# Reading a nanobody interface with a DUF2283 protein

The target, a DUF2283 domain-containing protein from Methanobrevibacter: MQAFKLNYIYDYEYDLVDLTIKNDFKYLKSIEICKGIILDFDENYCPVAIEMISASKILGIDKKFLVSPDINMSISVNDDLIKLEINFTFVDNKLEQDVSIKQNIANNYGIPSIETLLSTA

The starting binder, a 120-residue nanobody: QLQLVESGGGLVQAGGSMRLSCAASGTKGIYKMGWHRQAPGKQRELVARISRIYPVYDDSVKGRFTISRDNTKNTVYLQMNSLKVEDTAVYYCAAILLEDAGSGNDFNYWGQGTQVTVSS

The predicted pose of the binder on its target:
């Protein structure tokens, strides 16, 4: 089980979310988990970044809530599957709300088993 | 430090094609790379930028130019097709590091520039 802290960058004009670990890494490859969600791995096969395209549409929330959310995610890889869970937490009218994405794809990429927890806080 | 080295500029006839390359030498993870251009007497303007995978283009070049990035080589490319005389400019490679992204989204590393001249 590895745990990392994330940098969060939201490009408001183009509705792009970038979540990248704070540690230095050497990029190896990317996997499109589903349309608009791309997961990056480093040379040690550790998950290091996620890019979300049209993020407000994927999440079904107004772009204003993507300006400064808290994010927690987990990535689990075994021989058969790559599992991604991302939770966005934000405040709407002084009430804390969240929205989650859960995605599974077949591990046809030769990525070794790993479990990783990542958060902005 | 990050150094950006452009290549591929030169003279081309209108309607032609040209490919620019920019290699980033050494060092830490790069968040965004992009191309800007400056024609004589004009302000430097964005041509295209790319995060790790997703490209963004200025309206004047959509459908004609393609930006791409090889993240294993930290190299960005600009394929320019259907070139017009109006595309004549010095083209600058730019980048922002991941470590700098939290303080703003502005490009803070710049190459020396490469001249692209489109003749009629």
């Amino acid at each position: 089980m590895q745990a990392f802290k994330l940098n969060y960058i939201y490009d408001y004009e183009y509705d792009l979310v970038d979540l990248t670990i704070k540690n230095d890494f050497k990029y190896l490859k990317s996997i499109e988990i589903c349309k608009g969600i791309i997961l990056d791995f480093d040379e040690n096969y550790c998950p290091v970044a996620i890019e979300m395209i049209s993020a407000s549409k994927i999440l079904g929330i107004d772009k204003k809530f993507l300006v400064s959310p808290d994010i927690n995610m987990s990535i689990s890889v075994n021989d058969d599957l790559i599992k991604l869970e991302i939770n966005f937490t934000f405040v709407d009218n002084k009430l804390e709300q969240d929205v989650s994405i859960k995605q599974n794809i077949a591990n046809n990429y030769g990525i070794p088993s790993i479990e990783t927890l990542l958060s902005t806080a | 430090q990050l150094q950006l080295v452009e290549s591929g500029g030169g003279l081309v006839q209108a309607g032609g094609s040209m490919r620019l390359s920019c290699a980033a030498s050494g060092t830490k993870g790069i968040y965004k790379m992009g191309w800007h251009r400056q024609a004589p007497g004009k302000q430097r303007e964005l041509v295209a930028r790319i995060s790790r995978i997703y490209p963004v283009y200025d309206d004047s070049v959509k459908g004609r130019f393609t930006i791409s990035r090889d993240n294993t080589k930290n190299t960005v490319y600009l394929q320019m097709n259907s070139l017009k005389v109006e595309d004549t400019a010095v083209y600058y490679c730019a980048a922002i590091l991941l470590e700098d992204a939290g303080s703003g989204n502005d490009f803070n590393y710049w190459g020396q520039g490469t001249q692209v001249t489109v003749s009629s």

The site consists mostly of target strands, where nonpolar Ile9, Leu16, Ile38 and Ile53 lie among acidic Asp11, Asp18, Asp40 and Glu51. The target also presents Tyr14 on a helix and Asp24, Phe25 and Tyr27 on a loop.

Structures and outcomes are all computed rather than measured, with each effect drawn from a comparison of modelled interfaces. Each mutant is made from, and judged against, the best design so far, called the template. Numbering is sequential along each chain and follows no antibody scheme.

## CDR1 and CDR2 against the strands

Should I expect K28G/Y54T to boost binding?

Prediction: No, expect a decline. In the template, binder Tyr54 in CDR2 rests against target Leu16 and Ile53, while binder Lys28 in CDR1 has no stable partner. The mutant cannot be placed reliably on the target. Losing the aromatic ring is a plausible cause, though the swaps are not separated here.

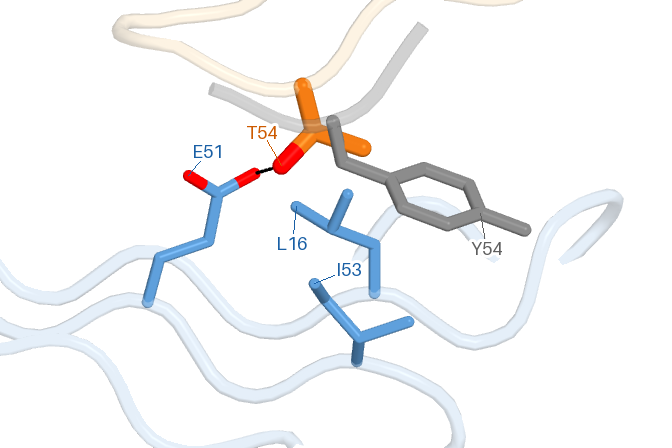
Y54T beside target Leu16, Glu51 and Ile53, with the old side chain gray, the new one orange and target residues blue. Only one of the repeated predictions is pictured each time, with dashes for its possible hydrogen bonds; the text follows the consensus of the predictions, so the two can differ.

Does Y31L/S51Y hurt binding?

Prediction: No, binding is essentially unchanged. Binder Leu31 touches target Ile9 and Asp18, as tyrosine does. Binder position 51 trades a hydrogen bond to target Glu51 for packing against Ile9, Leu16 and Asp18, while binder Lys32 loses its salt bridge to target Asp11. Gains and losses may cancel, and the template stays.

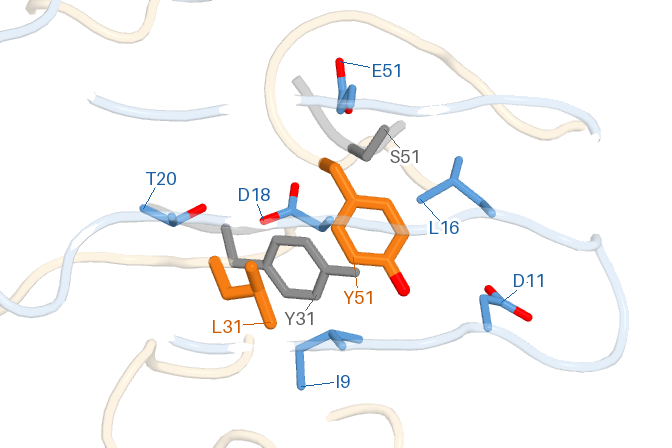
Y31L/S51Y among target Ile9, Leu16, Asp18 and Glu51.

Does K32L/I53V leave binding intact?

Prediction: Yes, and it improves it greatly. This mutant becomes the template. Binder Leu32 gives up the salt bridge to target Asp11 and finds no lasting contact. Binder Val53 retains isoleucine's packing against target Ile38 and backbone hydrogen bond to Glu51, and also nestles against that glutamate. Binder Tyr54 now reaches target Tyr14. These modest changes do not readily explain so large a gain, and neither swap can be credited alone.

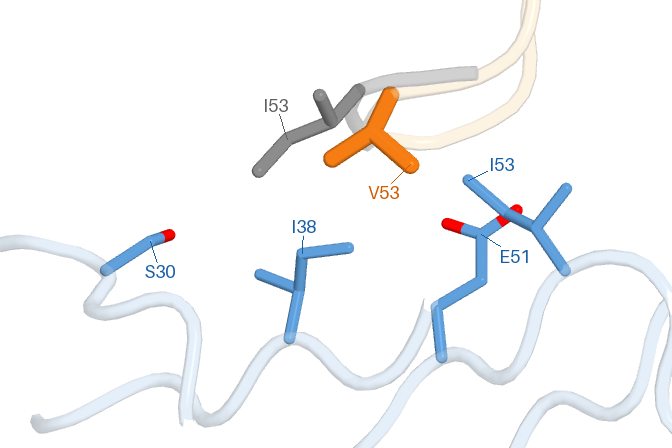
I53V near target Ser30, Ile38, Glu51 and Ile53.

How is binding affected by Y31R/S51N?

Prediction: Very negatively. In the template, binder Tyr31 lies against target Ile9 and Asp18, and binder Ser51 hydrogen-bonds to target Glu51. The mutant yields no dependable complex. Charged arginine may suit the nonpolar part of this patch poorly, but asparagine could contribute too.

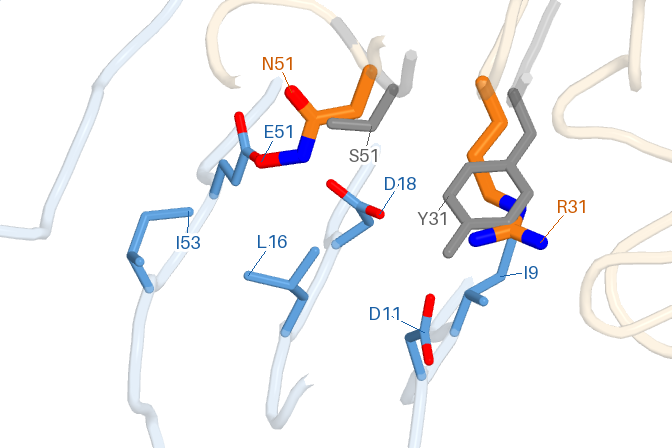
Y31R/S51N with target Ile9, Asp11, Asp18 and Glu51.

Should I expect S51L/Y54S to strengthen binding?

Prediction: No, expect little change. Binder Leu51 replaces serine's hydrogen bond with packing against target Leu16 and Glu51. Binder Ser54 loses the ring's contacts with target Tyr14 and Leu16, still touches target Ile53, and adds hydrogen bonds to Glu51. Leucine may compensate by covering surface that tyrosine vacates. The pair is not carried forward.

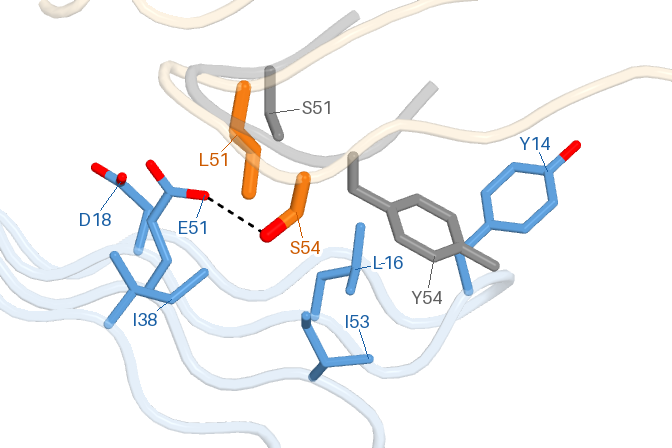
S51L/Y54S near target Tyr14, Leu16, Glu51 and Ile53.

## Around the target's helix and neighboring strands

Does R49H hurt binding?

Prediction: Yes, it does. Binder Arg49 in CDR2 forms a salt bridge with target Asp11 and leans on Tyr14. Histidine, shorter and mostly neutral, keeps only the tyrosine contact. The missing charge pair probably explains the decline, despite a new bridge from binder Arg52 to target Glu51.

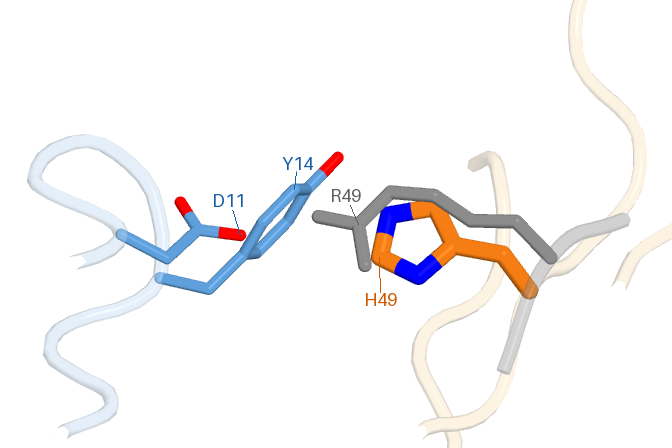
R49H beside target Asp11 and Tyr14.

Does Y31K leave binding intact?

Prediction: No, it impairs binding severely. With lysine replacing the binder ring that covers target Ile9 and Asp18, no convincing bound arrangement emerges. A positive charge looks attractive near an aspartate, but apparently cannot substitute for a broad packing surface.

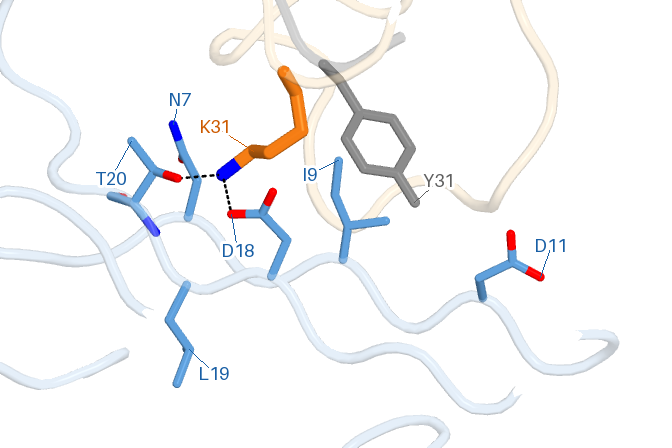
Y31K among target Ile9, Asp11, Asp18 and Thr20.

How is binding affected by V56D?

Prediction: Negatively, by a wide margin. Binder position 56 in CDR2 touches target Tyr14 with either side chain, although binder Tyr54 loses its own contact with that ring. The likely cost is chemical: aspartate puts a water-loving charge against an aromatic surface better matched by valine.

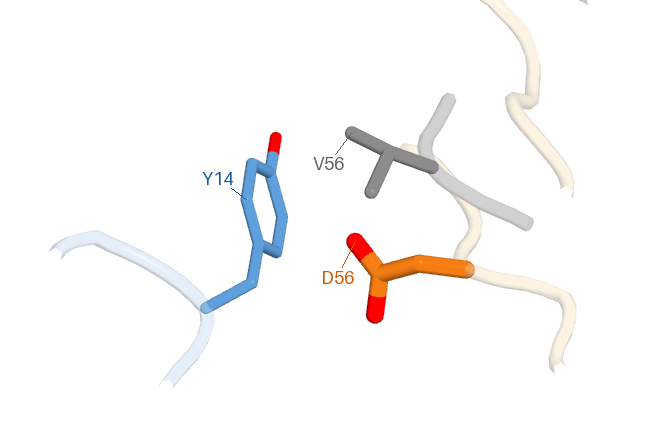
V56D next to target Tyr14.

Should I expect R49H/V53K to boost binding?

Prediction: No, expect a steep decline. The swaps replace the binder arginine paired with target Asp11 and the valine resting on target Ile38 and Glu51, and the nanobody's placement becomes uncertain. R49H alone does less damage, suggesting that a long, charged lysine beside target Ile38 adds its own penalty.

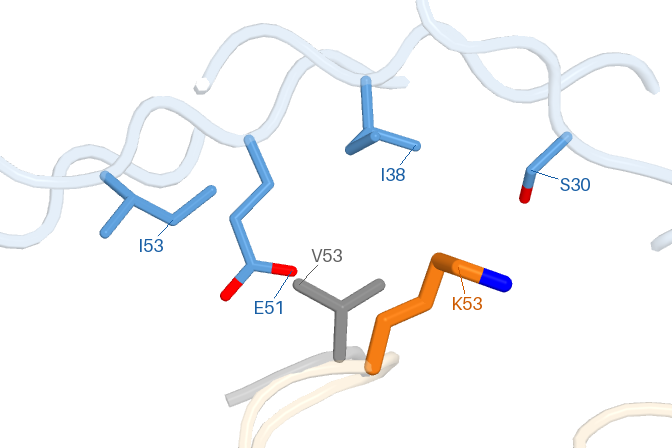
V53K near target Ser30, Ile38, Glu51 and Ile53.

## The target's loop and central strands

Does G29T hurt binding?

Prediction: No, it helps. The swap joins the template. Binder Gly29 in CDR1 makes no consistent contact, whereas threonine reaches target Phe25. Binder Leu98 in CDR3 also picks up target Asn7. A small side chain seems to extend the interface onto the loop.

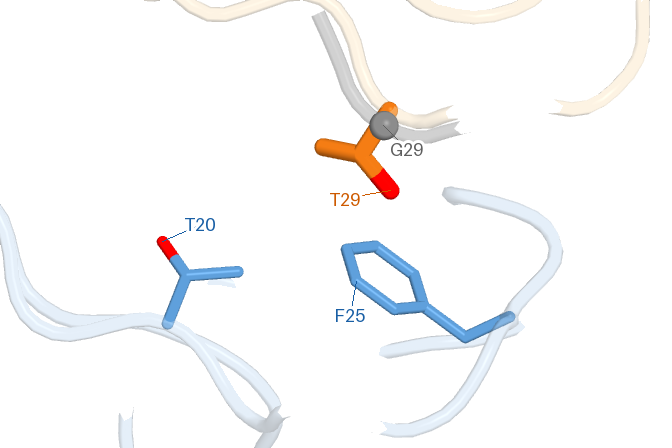
G29T with target Thr20 and Phe25.

Does Y54T alone leave binding intact?

Prediction: No, it impairs binding. Binder Thr54 still meets target Leu16 and Ile53 and even adds hydrogen bonds to Glu51, so the contacts alone do not explain the decline. Perhaps tyrosine covers the nonpolar surface more fully. That would fit serine being tolerated here when accompanied by binder Leu51.

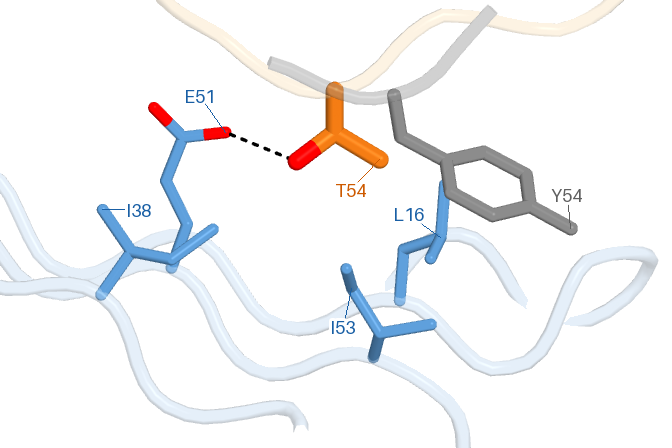
Y54T among target Leu16, Ile38, Glu51 and Ile53.

How is binding affected by Y31A?

Prediction: Very negatively. The binder ring lying on target Ile9 and Asp18 is cut back to a methyl group, and the complex can no longer be modelled with confidence. Since alanine adds no charge, lost bulk is the likely problem, consistent with leucine being tolerated in Y31L/S51Y.

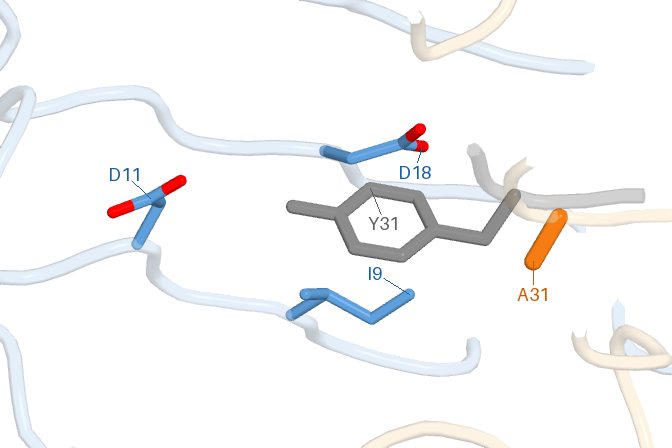
Y31A beside target Ile9, Asp11 and Asp18.

Should I expect R52T to improve binding?

Prediction: No, expect a decline. Binder Arg52 in CDR2 forms salt bridges with target Asp18 and Asp40 and a hydrogen bond with Thr20. Threonine simply sits against target Tyr27 and Asp40. New hydrogen bonds from binder Thr29 to target Asp24 apparently cannot repay the loss of positive charge in this acidic patch.

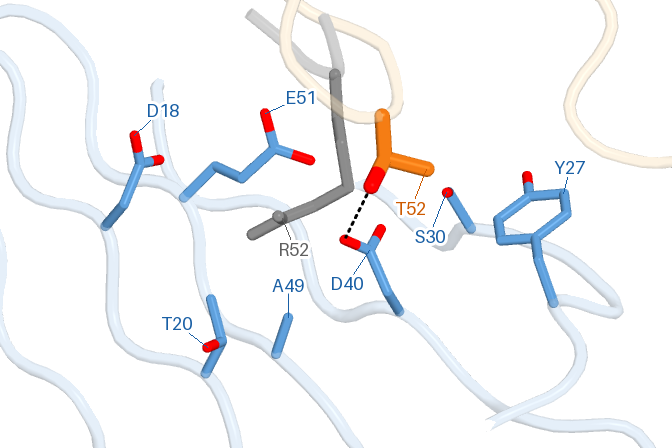
R52T among target Asp18, Thr20, Tyr27 and Asp40.

Does S51K/V53W hurt binding?

Prediction: Yes, badly. Binder Lys51 loses serine's hydrogen bond to target Glu51 and touches Asp18 without forming a salt bridge. Binder Trp53 keeps target Ile38 but stops packing against Glu51. In CDR3, binder Leu98 and Ala101 let go of target Asn7 and Ile9, respectively. The larger side chains may shift the nanobody, and either could be responsible.

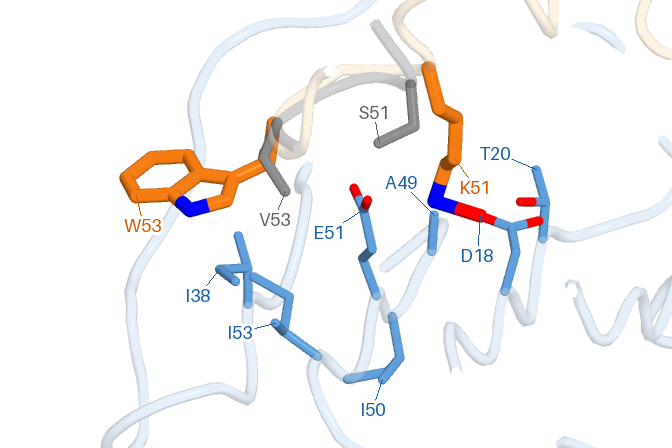
S51K/V53W near target Asp18, Ile38 and Glu51.

Does S51L/G104M leave binding intact?

Prediction: Yes, and it improves it. Both swaps enter the template. Binder Gly104 in CDR3 has no regular partner, but flexible, nonpolar methionine stretches across target Ile9, Asp11, Leu16 and Asp18. Binder Leu51 exchanges serine's hydrogen bond for packing against target Leu16, Asp18 and Glu51, and binder Thr29 gains hydrogen bonds to target Asp24. Fuller coverage of the strands probably helps, though neither swap is tested alone.

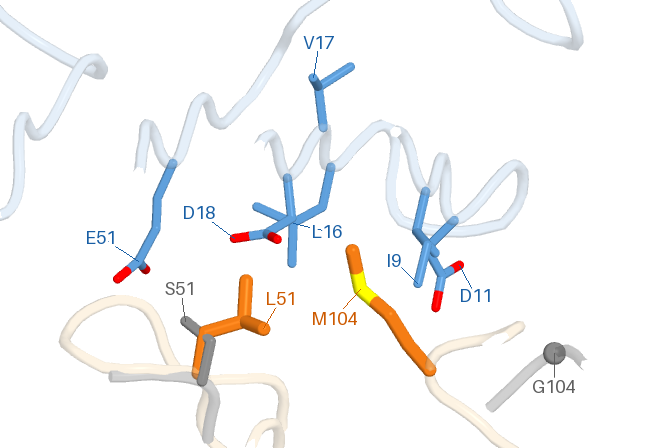
S51L/G104M with target Ile9, Asp11, Leu16, Asp18 and Glu51, the old binder overlaid on the new pose.

## The whole interface

The best design overall carries G29T/K32L/S51L/I53V/G104M, has a confidently modelled interface, and is predicted to bind far better than the start.

Its sequence: QLQLVESGGGLVQAGGSMRLSCAASGTKTIYLMGWHRQAPGKQRELVARILRVYPVYDDSVKGRFTISRDNTKNTVYLQMNSLKVEDTAVYYCAAILLEDAGSMNDFNYWGQGTQVTVSS

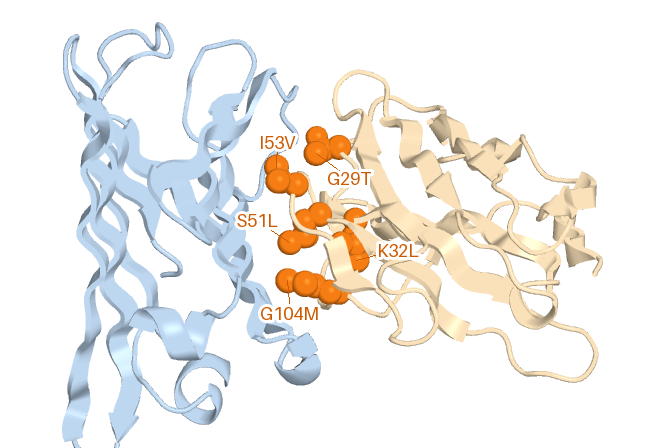
The final complex, with the target pale blue, the binder pale orange and side chains that differ from the start as orange spheres.

The predictions favor a binder that covers the target's nonpolar surface while pairing with its acids. Binder Tyr31 and Tyr54 supply bulky, uncharged packing, and Val56 offers a nonpolar partner for target Tyr14. Binder Arg49 pairs with target Asp11, and binder Arg52 with target Asp18, Asp40 and Glu51. Small, polar Thr29 on the binder engages the target's loop. Binder Leu32 with Val53, and Leu51 with Met104, are favored as pairs.

In the binder, the predictions argue against alanine or a positive charge at 31, threonine at 54, aspartate at 56, and giving up the arginine at 49 or 52. Lysine or asparagine at 51 and lysine or tryptophan at 53 also look risky, though each appears only alongside another swap.